# A nanobody against a periplasmic mercury ion-binding protein

The surface this nanobody covers is formed mainly by loops, with adjoining helix and strand, and combines acidic side chains with exposed aromatic rings. It belongs to a periplasmic mercury ion-binding protein from Alphaproteobacteria. All structures and effects on binding described here come from prediction, not from experiment.

Target sequence: MAAPQQARIEVSELFCPSCPLIAAQAVKSIDSVEIIEGDYDQDAETIVFLVSFDDAVTNAEEIADAPFEYGYPGRVLEMLTGS

Starting nanobody: QVQLVESGGGLVQAGGSLRLSCAASGRTDSIIFMGWFRQAQGKEREFVATIRIKRGRTYYTNSVKGRFTISRDDATNTVYLQMNSLKPEDTAIYYCAALVLPNGGGPLAEEAYDYWGQGTQVTVSS

The predicted pose of the binder on its target:
Amino acid sequence: MAAPQQARIEVSELFCPSCPLIAAQAVKSIDSVEIIEGDYDQDAETIVFLVSFDDAVTNAEEIADAPFEYGYPGRVLEMLTGS
Amino acid sequence: QVQLVESGGGLVQAGGSLRLSCAASGRTDSIIFMGWFRQAQGKEREFVATIRIKRGRTYYTNSVKGRFTISRDDATNTVYLQMNSLKPEDTAIYYCAALVLPNGGGPLAEEAYDYWGQGTQVTVSS
Repeated sequence: MAAPQQARIEVSELFCPSCPLIAAQAVKSIDSVEIIEGDYDQDAETIVFLVSFDDAVTNAEEIADAPFEYGYPGRVLEMLTGS
Repeated sequence: QVQLVESGGGLVQAGGSLRLSCAASGRTDSIIFMGWFRQAQGKEREFVATIRIKRGRTYYTNSVKGRFTISRDDATNTVYLQMNSLKPEDTAIYYCAALVLPNGGGPLAEEAYDYWGQGTQVTVSS
């Protein structure tokens, strides 16, 4: 099988200590998604997740939308080609 | 500790405009976000727009982008919602809300907001 797809997902407005953890929980709730790393910027109040996912199951935009259920804006920063 | 008073609602023809106001009083220096939610008859209350008070960043639900503008007047602690190109689907009770206490919810979720106004009716006739 081809390697899983990867994307960088930015989640914003993380103005509280627990906000990044809730954002991560939302992202992980999407089927097939694994968080490879998270780059939290406390001053910008953002986290950038590097995620892998099965593009037969989900897509980057669905992953970026997951934090919205908890009130956090999300967006796809970039799609990464498989290696 | 924060009181919110809405005004500006009313009856308007489709295609018309209204400007809602929300005046905050009390401990207003602690407000992180002020925003608007609306509830149509028989539906759940939904997010409309919010503004990050100190940074000025704004967010809108998709159905109002390009038609509604949220803004703030720092001198009067008042937030405005300019509603243009109104549609019958915009008919609802509009609620002002303030997010003061960080509680793990983000500014697009109504559960994150601590203080609420009593609402103002907006009715858009065809």

Numbering runs sequentially along each chain and follows no antibody scheme. Initially, the binder's CDR2 loop faces the target's Glu13 and Glu45, CDR1 touches Glu13 and Phe15, and CDR3 extends from Phe15 across the stretch from Phe68 to Pro73. Each step makes two substitutions in the best design so far, so their individual effects cannot be separated.

## The glutamates and their neighbouring loop

The first step combines R52H and A109Q. Binder Arg52 forms salt bridges with target Glu13 and Glu45, while Ala109 only grazes Tyr70 and Gly71. Computed against the starting design, the pair is negative for binding and is discarded. No reliable pose emerges. Histidine, being shorter and mostly uncharged, probably cannot bridge both carboxylates.

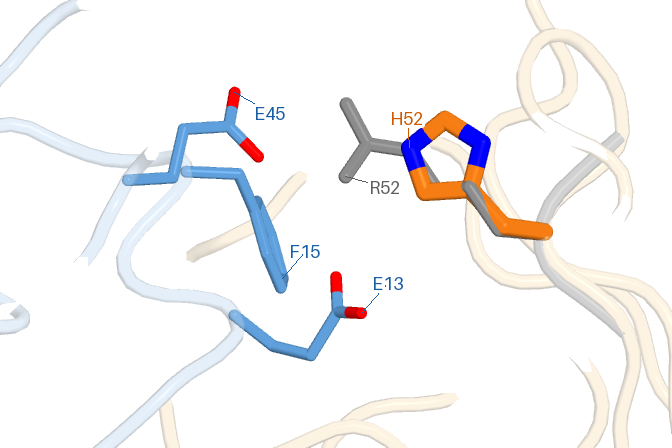
R52H overlaid on the earlier pose near Glu13, Phe15 and Glu45, with the old side chain gray, the new one orange and target residues blue. Throughout, dashed lines are the polar contacts of just the one model drawn; some don't hold up in repeat predictions, and the text doesn't count them.

Next come R57N, replacing a salt bridge partner of target Glu13, and N103K, at a position without steady contact. In silico, affinity improves, and this becomes the best design so far. Asn57 hydrogen-bonds to Glu13, Lys103 makes no lasting contact, and binder Gly104 loses its backbone hydrogen bond to Tyr72. The contacts do not explain the gain, but suggest that a neutral donor suffices at position 57.

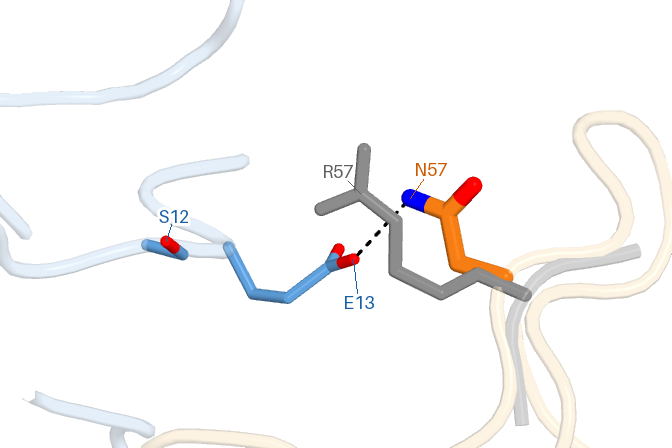
R57N beside target Ser12 and Glu13.

N57H then alters that donor, together with L108V. Binder Leu108 packs against target Phe68, Gly71 and Pro73, and shares a backbone hydrogen bond with Gly71. The predicted effect is strongly detrimental, with no dependable placement of the binder. Valine may be too short to cover this patch, or histidine may meet Glu13 poorly.

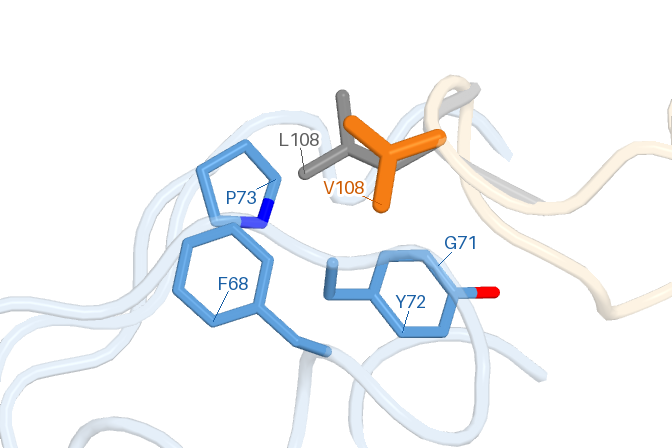
L108V with target Phe68, Gly71, Tyr72 and Pro73.

R52P and Y59F change the binder's double salt bridge and Tyr59, which hydrogen-bonds to target Glu13 and lies against Glu13 and Pro73. Modelled affinity falls sharply, and the pose becomes uncertain. Neither new side chain can donate a hydrogen bond, which plausibly leaves Glu13 short of partners.

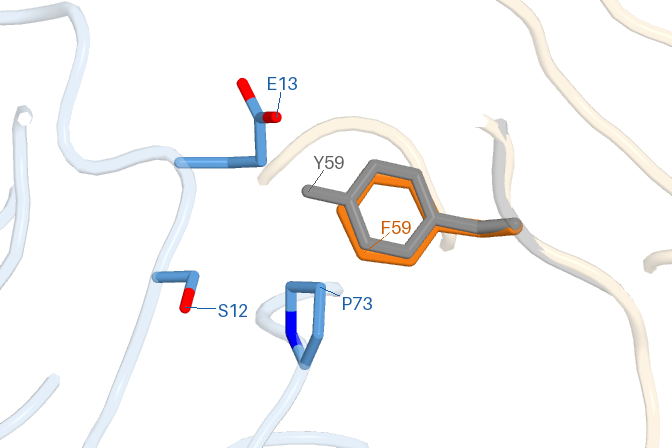
Y59F overlaid on the earlier pose near target Ser12, Glu13 and Pro73.

## CDR3 between Phe15 and Pro73

L99R replaces a binder leucine resting on target Phe15, and G106A a glycine whose backbone hydrogen-bonds to that of Tyr70. Computed against the best design so far, the result is strongly negative, without a settled pose. Arginine brings charge to a hydrophobic contact, and alanine may restrict a backbone shape that glycine allows.

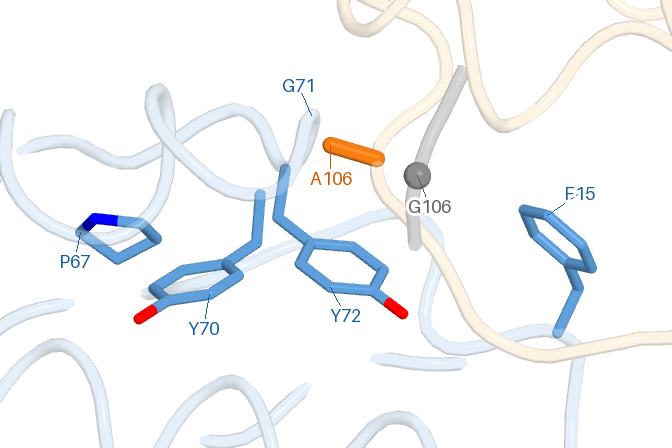
G106A overlaid on the earlier pose near target Phe15, Tyr70, Gly71 and Tyr72.

L99Q and L108F exchange both binder leucines, one on target Phe15 and the other on the patch around Gly71. In silico, affinity declines steeply, and no complex is predicted with confidence. Glutamine is probably a poorer partner for Phe15, while a rigid ring at 108 may disturb the backbone pairing.

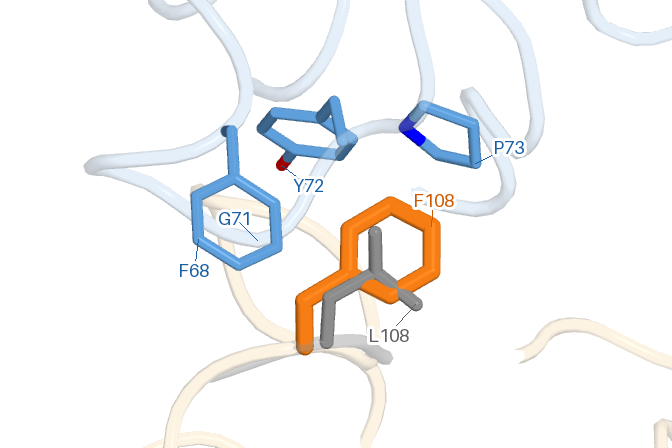
L108F overlaid on the earlier pose near target Phe68, Gly71 and Pro73.

The same two packing leucines become aromatic in L99F and L108Y. The expected effect on binding is again very detrimental, and the binder's position is unresolved. Since both replacements offer ample nonpolar surface, shape seems to matter as well as hydrophobicity.

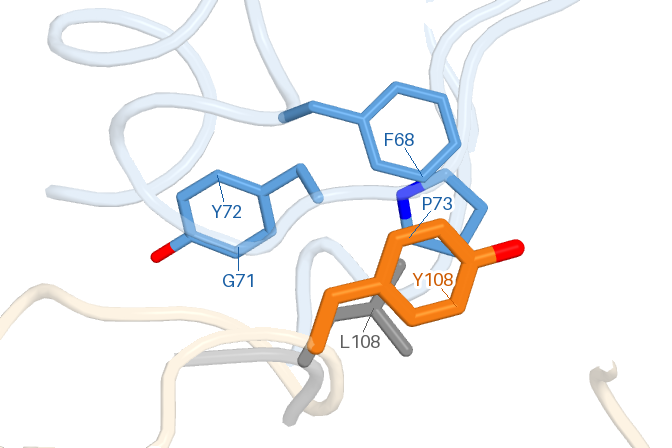
L108Y with target Phe68, Gly71 and Pro73.

## Glu45 and the nonpolar contacts

R52Q and R55G replace both binder arginines that pair with target Glu45; Arg52 also reaches Glu13, and Arg55 packs along Glu45. Predicted affinity falls a long way, leaving no credible pose. The likely cause is the removal of both positive charges facing Glu45.

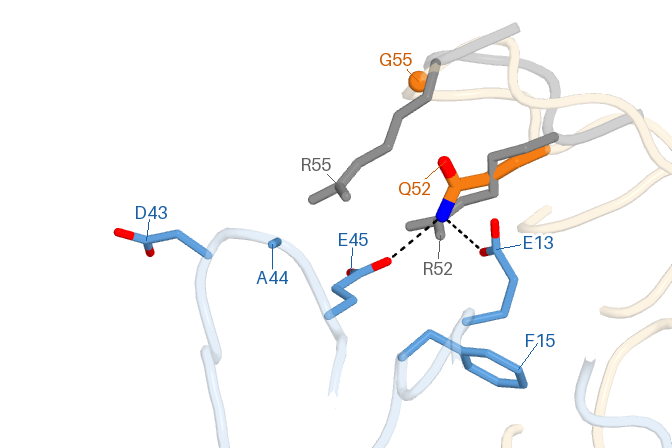
R52Q and R55G near target Glu13, Asp43 and Glu45.

P102L changes a binder proline lying on target Phe15, while L108Q changes the leucine covering Phe68 and Pro73. The computed outcome is strongly negative, with no reliable arrangement. Losing proline may loosen CDR3, and glutamine places a polar amide on a largely nonpolar patch.

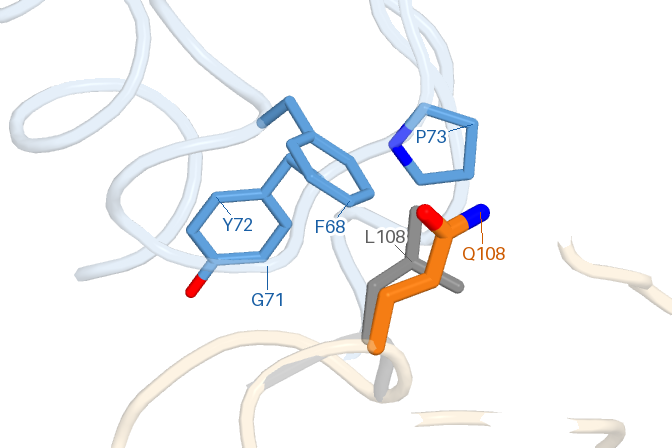
L108Q with target Phe68, Gly71 and Pro73.

Y59W and L108S alter two binder residues that both touch target Pro73, with Tyr59 also bonding to Glu13. In silico, affinity drops far below that of the best design so far, and the pose is indeterminate. Tryptophan lacks the tyrosine hydroxyl, and serine is probably too small to replace leucine's packing.

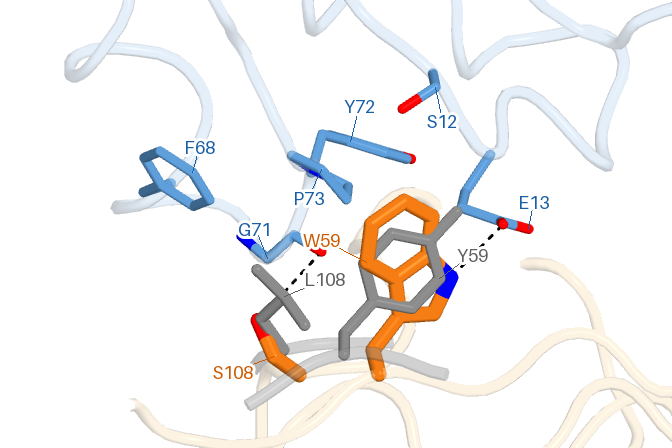
Y59W and L108S near target Glu13, Phe68 and Pro73.

## Around Glu13

R52F is paired with P107L, replacing the binder's bridge between the two glutamates and a proline packed against target Glu13. The modelled effect is highly detrimental, and no trustworthy pose results. Like the other replacements for Arg52, phenylalanine lacks its dependable positive charge; leucine may also unsettle CDR3.

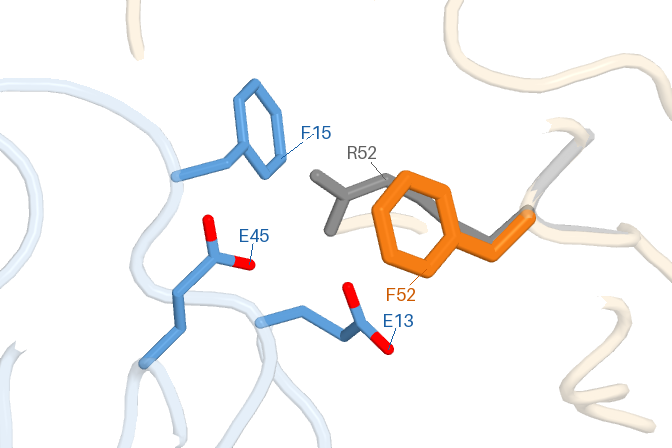
R52F overlaid on the earlier pose near target Glu13, Phe15 and Glu45.

With R55K and P107M, the binder changes at a salt bridge to target Glu45 and again at the proline on Glu13. Its predicted affinity falls steeply, without a well-defined complex. Because lysine preserves the charge, suspicion leans toward the loss of proline's rigidity, although lysine may contribute.

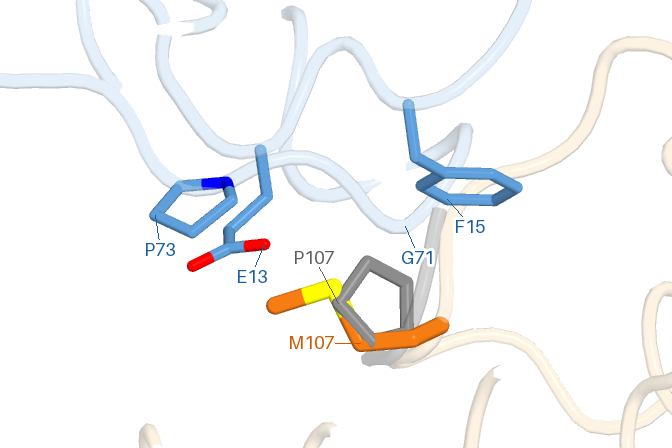
P107M near target Glu13, Phe15, Gly71 and Pro73.

F33Y modifies a CDR1 ring that packs on target Glu13 and Phe15, and G104P a glycine that merely brushes Cys16, Ser18, Ile22 and Tyr72. Computed against the best design so far, the pair is positive for binding and is carried forward. Tyr33 keeps the packing and adds a hydrogen bond to Glu13, while Pro104 rests on Ile22. Either contact could help, as could a stiffer loop.

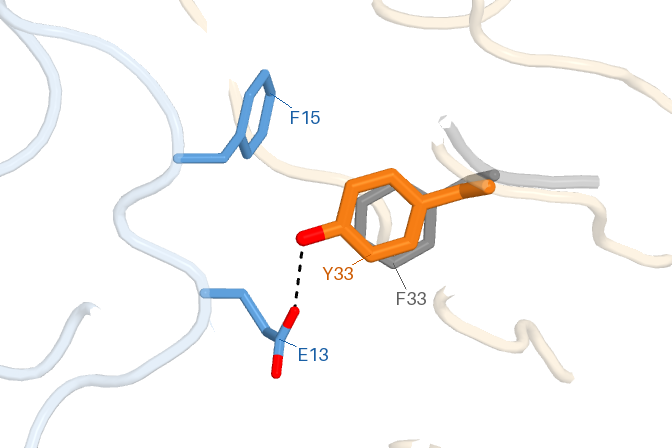
F33Y with target Glu13 and Phe15.

Y33K then replaces this tyrosine on target Glu13 and Phe15, while L108Q revisits the leucine beside Gly71. In silico, affinity declines greatly, and the binder cannot be placed confidently. Lysine could complement Glu13 but offers Phe15 no ring. L108Q also featured in an earlier large loss and may be sufficient to explain this one.

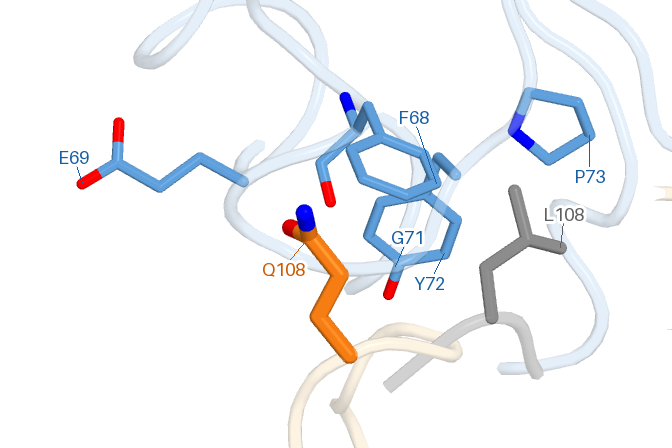
L108Q overlaid on the earlier pose near target Phe68, Gly71 and Pro73.

## The Tyr70 edge and the Phe15 contact

L101N changes a binder residue with no steady contact, and G105F a glycine whose backbone now hydrogen-bonds to target Tyr72. The predicted effect is favorable, and both substitutions are kept. Asn101 remains without a stable partner, while Phe105 trades the hydrogen bond for packing on Tyr70. Covering that ring is a plausible source of the gain.

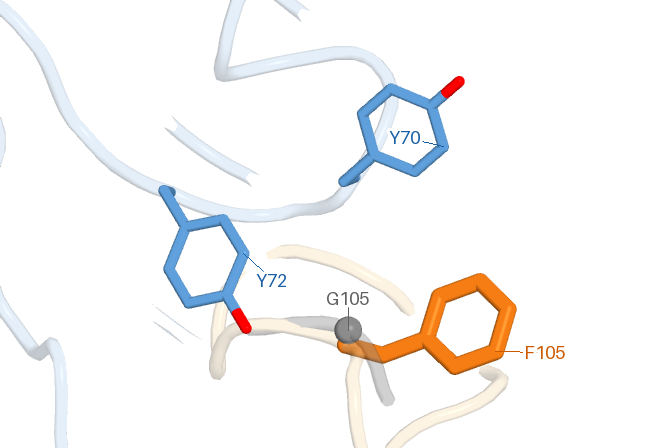
G105F with target Tyr70 and Tyr72.

Y59K and P104W replace the binder tyrosine on target Glu13 and Pro73 and the proline on Ile22. Expected affinity falls sharply, and no convincing pose remains. Lysine, like the other replacements at 59, cannot combine a ring with a hydroxyl, and tryptophan may crowd Ile22.

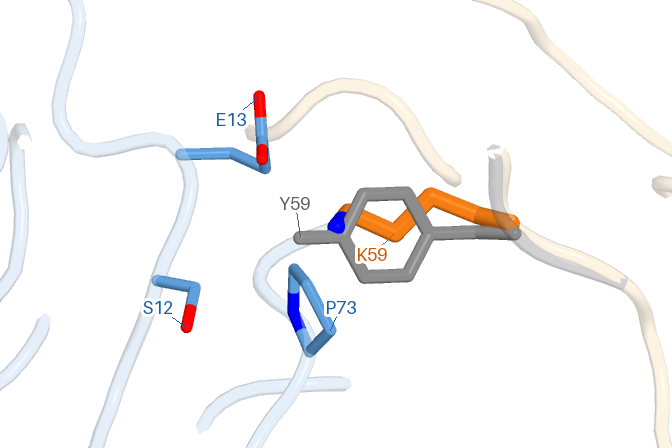
Y59K overlaid on the earlier pose near target Ser12, Glu13 and Pro73.

R55K and L99Q now appear together. Binder Arg55 packs and forms a salt bridge with target Glu45 and hydrogen-bonds to the Asp43 backbone; Leu99 lies on Phe15. The computed outcome is negative, so the pair is dropped. Lys55 retains both polar interactions but loses the packing, and Gln99 scarcely reaches Phe15. Binder Pro104 and Pro107 also lose their packing on Ile22 and Phe15, respectively. With the charge pairing intact, weaker packing is the likely cause.

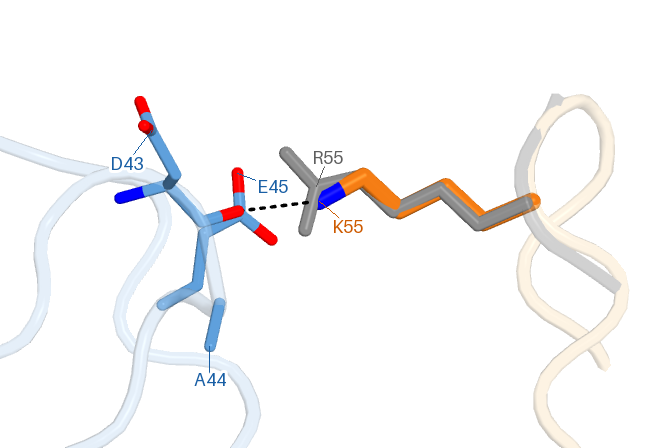
R55K near target Asp43, Ala44 and Glu45.

L99I and F105R change the binder residues packed on target Phe15 and Tyr70, respectively. In silico, affinity improves over the best design so far, and both are retained. Ile99 stays on Phe15, which gains binder Ile32 as a partner but loses Pro107. Arg105 packs on Tyr70 and restores the backbone hydrogen bond to Tyr72. Its long side chain can apparently cover the tyrosine without being aromatic.

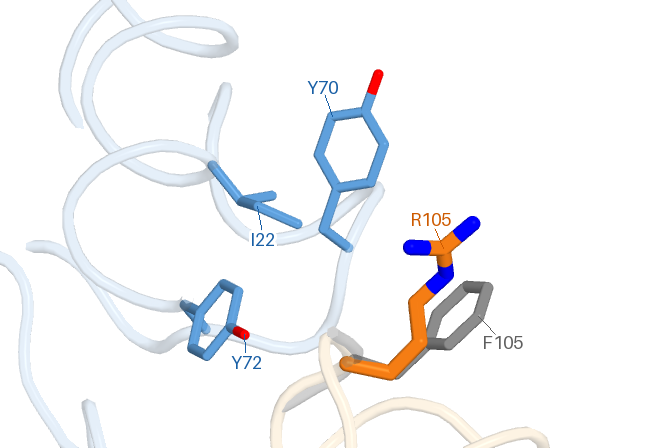
F105R with target Ile22, Tyr70 and Tyr72.

## The complete interface

The best design overall carries F33Y, R57N, L99I, L101N, N103K, G104P and G105R. It is predicted to bind far better than the starting nanobody, with a confidently modelled interface.

Final nanobody: QVQLVESGGGLVQAGGSLRLSCAASGRTDSIIYMGWFRQAQGKEREFVATIRIKRGNTYYTNSVKGRFTISRDDATNTVYLQMNSLKPEDTAIYYCAAIVNPKPRGPLAEEAYDYWGQGTQVTVSS

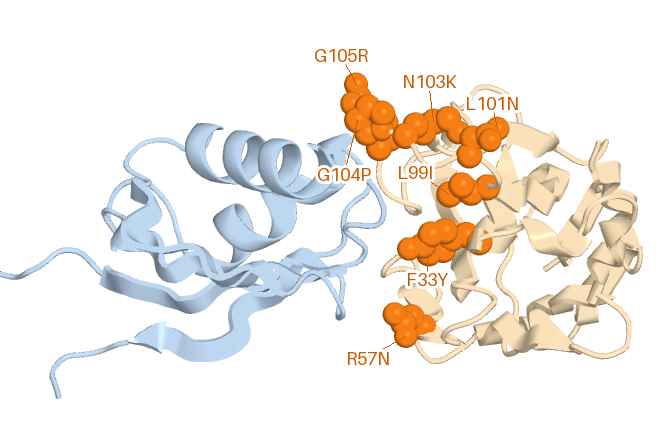
The whole final complex, with the target pale blue, the binder pale orange and side chains that differ from the start as orange spheres.

The predictions favor a binder that surrounds target Glu13 with hydrogen-bond donors, here Tyr33, Asn57 and Tyr59, while Arg52 bridges Glu13 and Glu45 and Arg55 engages Glu45 and the Asp43 backbone. Target Phe15 suits close nonpolar packing from binder Ile32, Tyr33, Pro102 and leucine or isoleucine at 99. Along the target's Phe68 to Pro73 stretch, they favor backbone hydrogen bonds from binder positions 105, 106 and 108, a large side chain at 105 over Tyr70, and leucine at 108.

They disfavor removing the charge facing Glu45, placing polar or aromatic residues at binder position 99, and replacing Arg52, Tyr59, Pro107 or Leu108. Gly106 and Pro102 also seem worth preserving, though each is tested only once. Because every substitution has a partner, these preferences are inferences, best supported where several different replacements agree.